Q: What is the target?

A: It is a colicin immunity protein from the Burkholderia cepacia complex, possibly just one domain of it.

Q: Here is the target sequence: MSIDRKRRYEMADDFFSLGGSIVMKLTVDAAIEVCEQAAQHGVIVSRIEGGIWHSPGFEARIDCIWDAKIDPPVNDDLTEKSNLEAAEFIREESQVHDVFIVTTFKMTGR

And here is the starting design, an 89-residue minibinder: SRVEEFKEIMEMLREIMEALKSGRYDEDELEEMAREFRRELASFLRKNGMAEKLKKLQHFYDFYVSAETKLKQLEILYRQLEEILKEIE

The two are predicted to dock like this:
Amino acid sequence: MSIDRKRRYEMADDFFSLGGSIVMKLTVDAAIEVCEQAAQHGVIVSRIEGGIWHSPGFEARIDCIWDAKIDPPVNDDLTEKSNLEAAEFIREESQVHDVFIVTTFKMTGR
Amino acid sequence: SRVEEFKEIMEMLREIMEALKSGRYDEDELEEMAREFRRELASFLRKNGMAEKLKKLQHFYDFYVSAETKLKQLEILYRQLEEILKEIE
Repeated sequence: MSIDRKRRYEMADDFFSLGGSIVMKLTVDAAIEVCEQAAQHGVIVSRIEGGIWHSPGFEARIDCIWDAKIDPPVNDDLTEKSNLEAAEFIREESQVHDVFIVTTFKMTGR
Repeated sequence: SRVEEFKEIMEMLREIMEALKSGRYDEDELEEMAREFRRELASFLRKNGMAEKLKKLQHFYDFYVSAETKLKQLEILYRQLEEILKEIE
């Protein structure tokens, strides 16, 4: 199954099962859950891009972009902390923004 | 230099505008080009102490708008970038 680029997904499970990195547009709650669950799925959140949802499209906001500050190689503690910082970014931005794209890459060695 | 880096970012925007003008583009690829451009611009402005400008820049949408409207939005954005270039030259 391919990801529907015109849909805002509501479940973090869809992100992990469909490989949502880079392409999947998520609700606030789903994006937060992705960030919070990422380490247990063996991934690091590298970027958050957010904006305003105008079904079926995304108004991307250049002021709603977050980049992880850690470079590989990383350990599990730094990964989890960084992923939780991404979740906090989404929480803060959710005052204005209601759609997010999460970019991830796999953790080295596990 | 930061001037050369910024000119490269402006060239990314020109490539998006040229694709729209030509009508020869895959919409998913154009969306990815736009996301990469926004990512690079935001990173540049933040690391160079110009994060305030992010809130004033022209936005452009991936729906509701024709290619013509999107191009008009990008033309406004391009002019804003030209002003930033003058500030850092």

Where do they meet?

A: The binder's second and third helices and the following loop lie against target strands and loops. The site mixes charged residues, including R5, K25, R47 and E49, with nonpolar ones such as I62. All structures and binding effects here are computed estimates, untested by experiment.

Q: What does R46H/H59E do?

A: It scores below the starting design, which stays. Binder R46, in helix 2, hydrogen-bonds to the backbone of target I65, and binder loop residue H59 to target R61. The variant has no reliable modeled pose, so contacts cannot explain the decline.

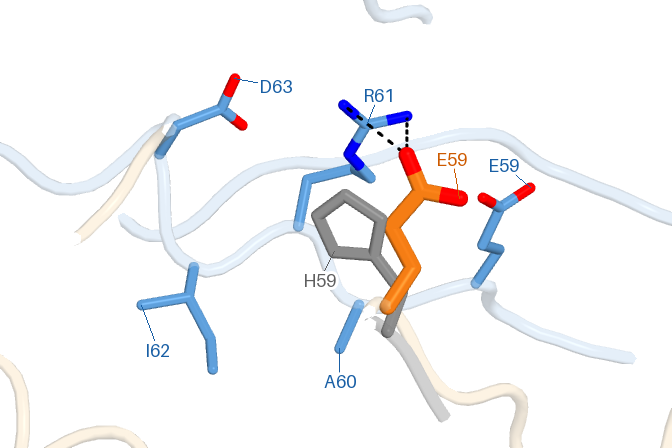
Binder H59E near target A60, R61 and I62, with the old side chain gray, the new one orange and target residues blue. Here and below, any dashes link polar atoms that lie close in one sampled model; the description keeps to bonds found in a majority of the models.

Q: And R35K/F63I?

A: This pair is predicted to bind more weakly. Binder R35, in helix 2, forms a salt bridge with target E49 and touches I22 and I101, while binder loop residue F63 rests against target H54 and G57. Keeping the charge and hydrophobicity seems insufficient, though the variant's placement is uncertain.

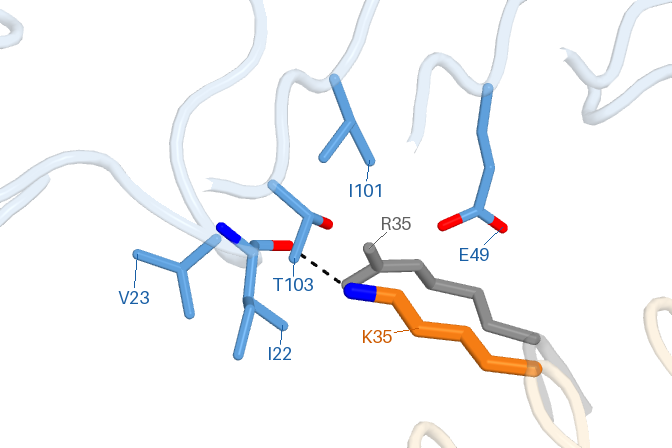
Binder R35K beside target I22, E49 and I101.

Q: How does R39H/R46K fare?

A: It is predicted to bind more tightly and becomes the best design so far. In helix 2, binder R39 puts a positive charge beside target R47, whereas histidine hydrogen-bonds to target R47 and D67. Binder K46 preserves the bond to the target's I65 backbone. Relief of repulsion is plausible, but neither replacement is tested alone.

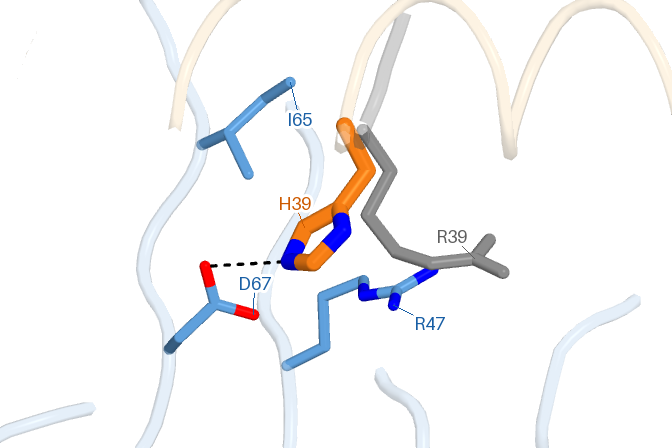
Binder R39H with target R47, I65 and D67.

Q: With those carried forward, what about L41F?

A: The design scores below the best so far. Both leucine and phenylalanine contact target I62 from helix 2. New contacts appear elsewhere, so the interface offers no clear explanation.

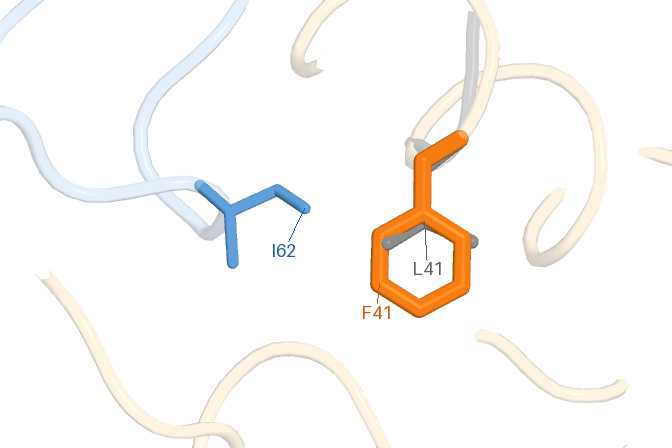
Binder L41F next to target I62.

Q: What happens with R35G/F63M?

A: Together they are predicted to be deleterious. Glycine gives up the salt bridge to target E49 and may destabilize helix 2. Methionine touches target K6 and G57, where phenylalanine meets R5. Either change could be responsible.

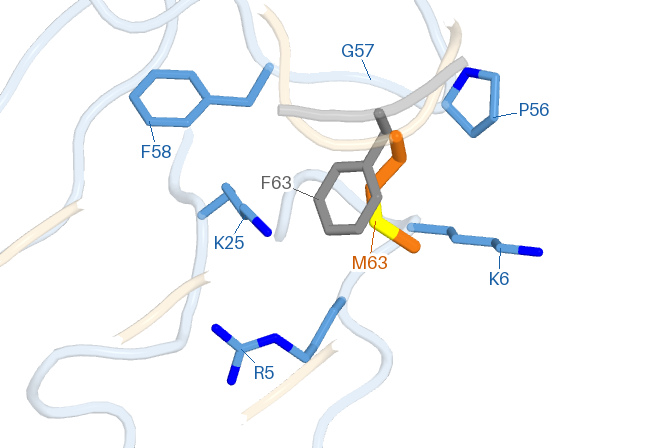
Binder F63M among target R5, K6 and G57.

Q: And A42R?

A: It is predicted to bind far more weakly. Binder A42, in helix 2, just grazes target I62 and I65. A long, charged side chain may not fit beside them, although the variant cannot be placed with confidence.

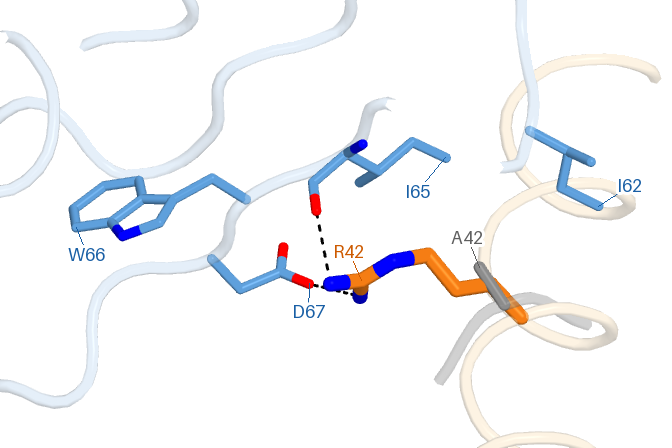
Binder A42R near target I62 and I65.

Q: What comes of L54R/Y64L?

A: It scores below the best design so far. In helix 3, arginine keeps leucine's contacts with target I62 and D63, and in the loop, binder L64 rests against target G57. Binder K46 loses its bond to the target backbone, which may contribute.

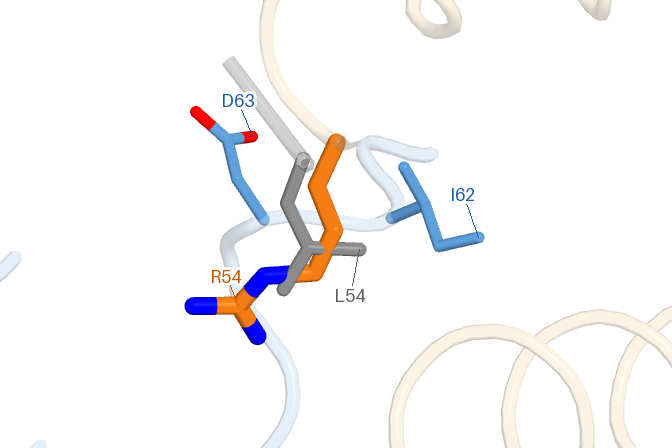
Binder L54R beside target I62 and D63.

Q: How about E31K/R38K, both in helix 2?

A: The pair is predicted to be strongly deleterious. Binder E31 forms salt bridges with target R5 and K25, and binder R38 lies against target A60 and I62. Reversing the charge at 31 could create repulsion, but no dependable pose emerges, and R38K may also matter.

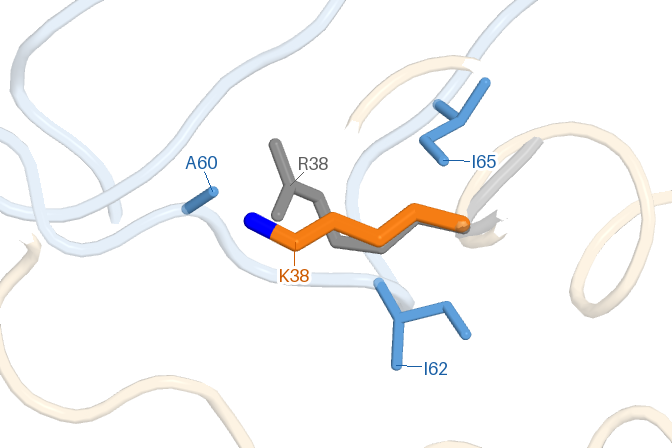
Binder R38K, laid onto the earlier design's pose, with target A60, I62 and I65.

Q: What does H39Y/L57K do?

A: This design is predicted to bind more weakly. Tyrosine keeps the hydrogen bond to target D67 but loses the one to R47. In the binder loop, lysine gives up leucine's nonpolar contact with target I62 and only brushes R61. Both losses could count.

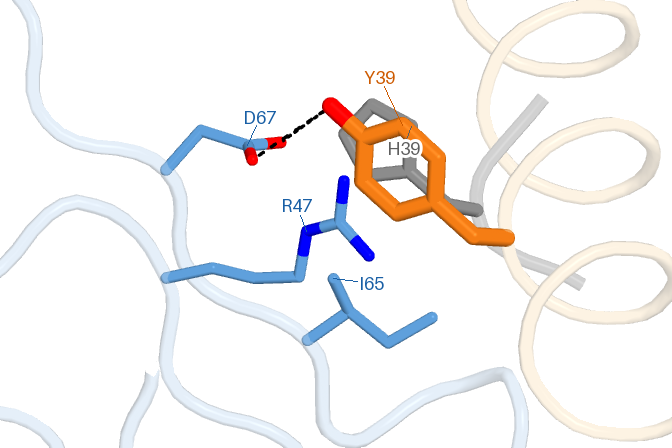
Binder H39Y with target R47, I65 and D67.

Q: And H59G?

A: It is predicted to be beneficial and joins R39H/R46K in the best design so far. Histidine's packing against target R61 largely disappears, but the backbones of binder K55 and L57 now hydrogen-bond to that arginine. Glycine may let the loop settle more closely. Binder D62 also takes over from E31 in pairing with target K25.

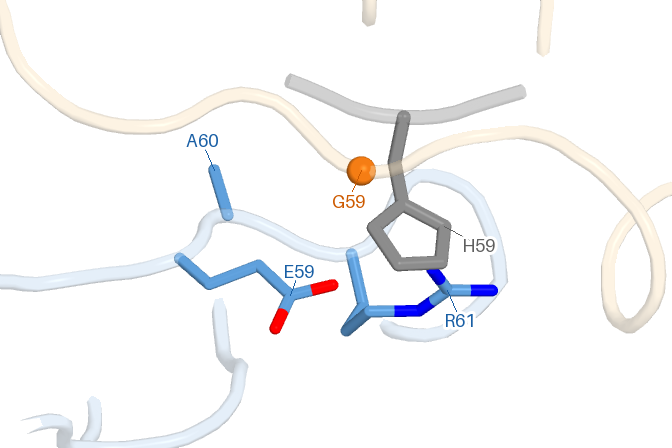
Binder H59G near target E59, A60 and R61.

Q: What about Q58R/D62V in that loop?

A: It scores below the new best. Binder position 58 makes little contact either way. Valine keeps the backbone hydrogen bond with target F58 and adds packing there, but loses the salt bridge to target K25. Binder E31 regains that bridge, leaving the cause unclear.

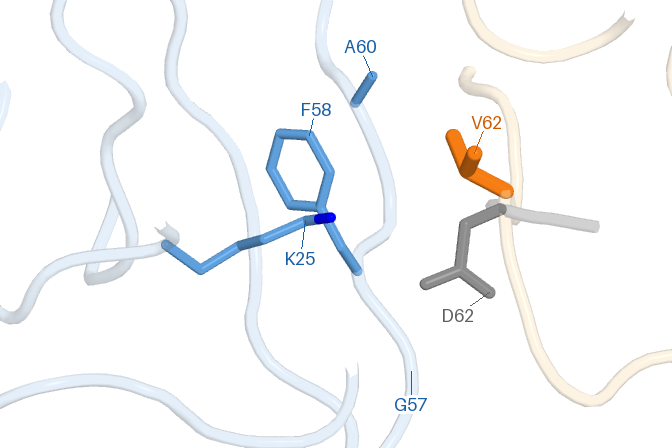
Binder D62V beside target K25 and F58.

Q: How does K46I fare?

A: The replacement is predicted to be deleterious. Lysine donates a hydrogen bond to the backbone of target I65, while isoleucine makes no lasting contact. This position probably needs a donor with long reach.

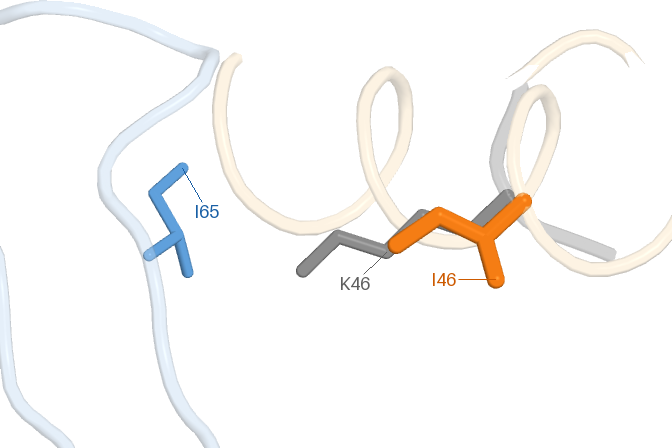
Binder K46I with target I65.

Q: And R35N?

A: It is predicted to bind more weakly. Arginine lies against target E49, whereas asparagine only skims target I22, R47 and E49. The shorter, neutral side chain apparently engages this patch less well, despite contacts gained elsewhere.

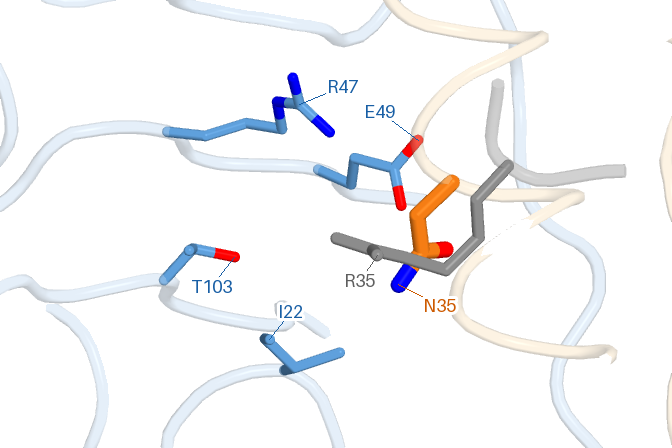
Binder R35N near target I22, R47 and E49.

Q: What happens with Y64G?

A: It scores far above the best design so far and is kept. Neither tyrosine nor glycine makes much contact from this loop position. Elsewhere, binder E27 gains a salt bridge to target K6, binder D28 settles against target R5, and binder E31 replaces D62 as the partner of target K25. The benefit seems indirect, perhaps arising from a less bulky, more flexible loop.

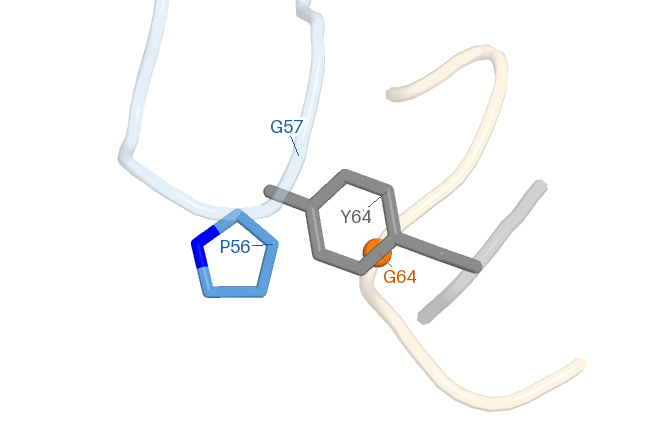
Binder Y64G, with the old binder laid onto the new pose, near target P56 and G57.

Q: What about L54S/F63Q?

A: That design is predicted to bind much more weakly. Binder F63 now nestles among target K6, K25, W53, G57 and F58, sharing a backbone hydrogen bond with F58. Glutamine trades these for contact with target R5, while serine still touches target I62 and D63. Losing the ring is a plausible cause, but it is not isolated.

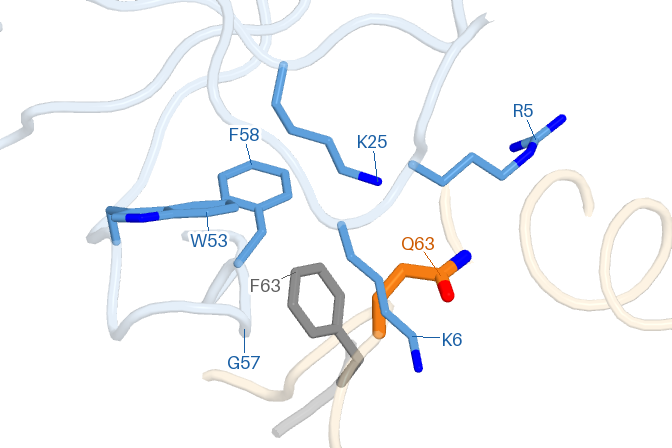
Binder F63Q among target R5, K6, K25, W53 and F58.

Q: And R35S?

A: It scores far below the best design so far. Serine hydrogen-bonds to target E49 in place of arginine's salt bridge, and binder E27 and E32 lose their bridges to target K6 and R5. New bridges from binder R38 and D62 apparently do not compensate.

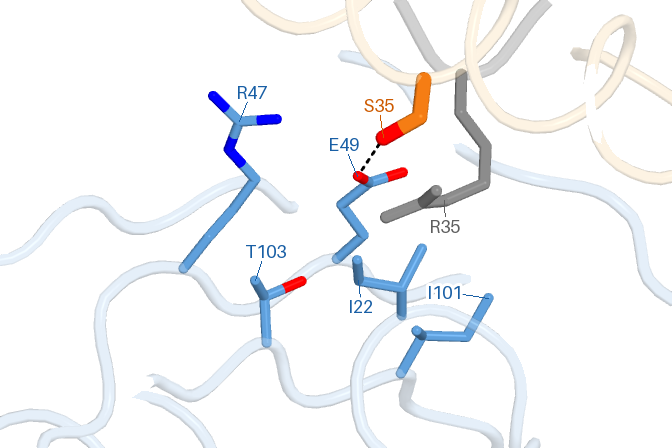
Binder R35S with target R47, E49 and T103.

Q: Which design is best overall?

A: The one carrying R39H/R46K/H59G/Y64G, which is predicted to bind far more tightly than the start and has a confidently modeled interface.

Its sequence is: SRVEEFKEIMEMLREIMEALKSGRYDEDELEEMAREFRHELASFLKKNGMAEKLKKLQGFYDFGVSAETKLKQLEILYRQLEEILKEIE

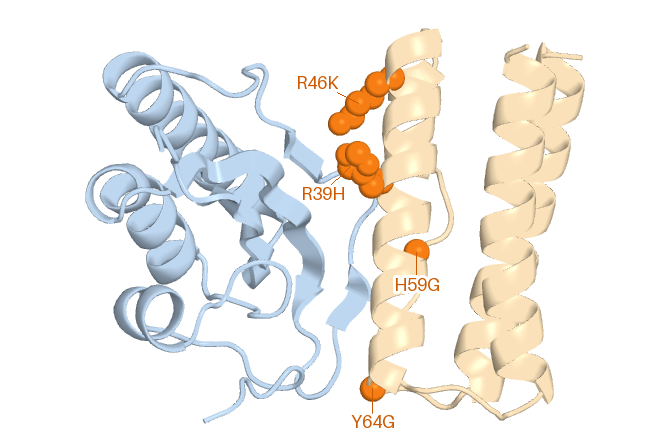
The final complex, with the target pale blue, the binder pale orange and side chains that differ from the start as orange spheres.

Q: What does this target want from a binder?

A: Along helix 2, the predictions favor acidic residues at 27, 28, 31 and 32 facing target R5, K6 and K25, and arginine at 35 reaching target E49. They also favor histidine at 39 beside target R47 and D67, together with a long donor such as lysine at 46 for the target's I65 backbone.

Binder R38, L41, A42, L54 and L57 surround target I62 in the best model. In the binder loop, Y61 and F63 supply aromatic packing, positions 62 and 63 pair with the backbone of target F58, and glycine is favored at 59 and 64.

The predictions argue against extra bulk at binder 41, arginine at 42, short side chains at 35 and a nonpolar residue at 46. Reversing the charge at 31 or removing the ring at 63 also looks unfavorable, though that evidence comes only from paired replacements.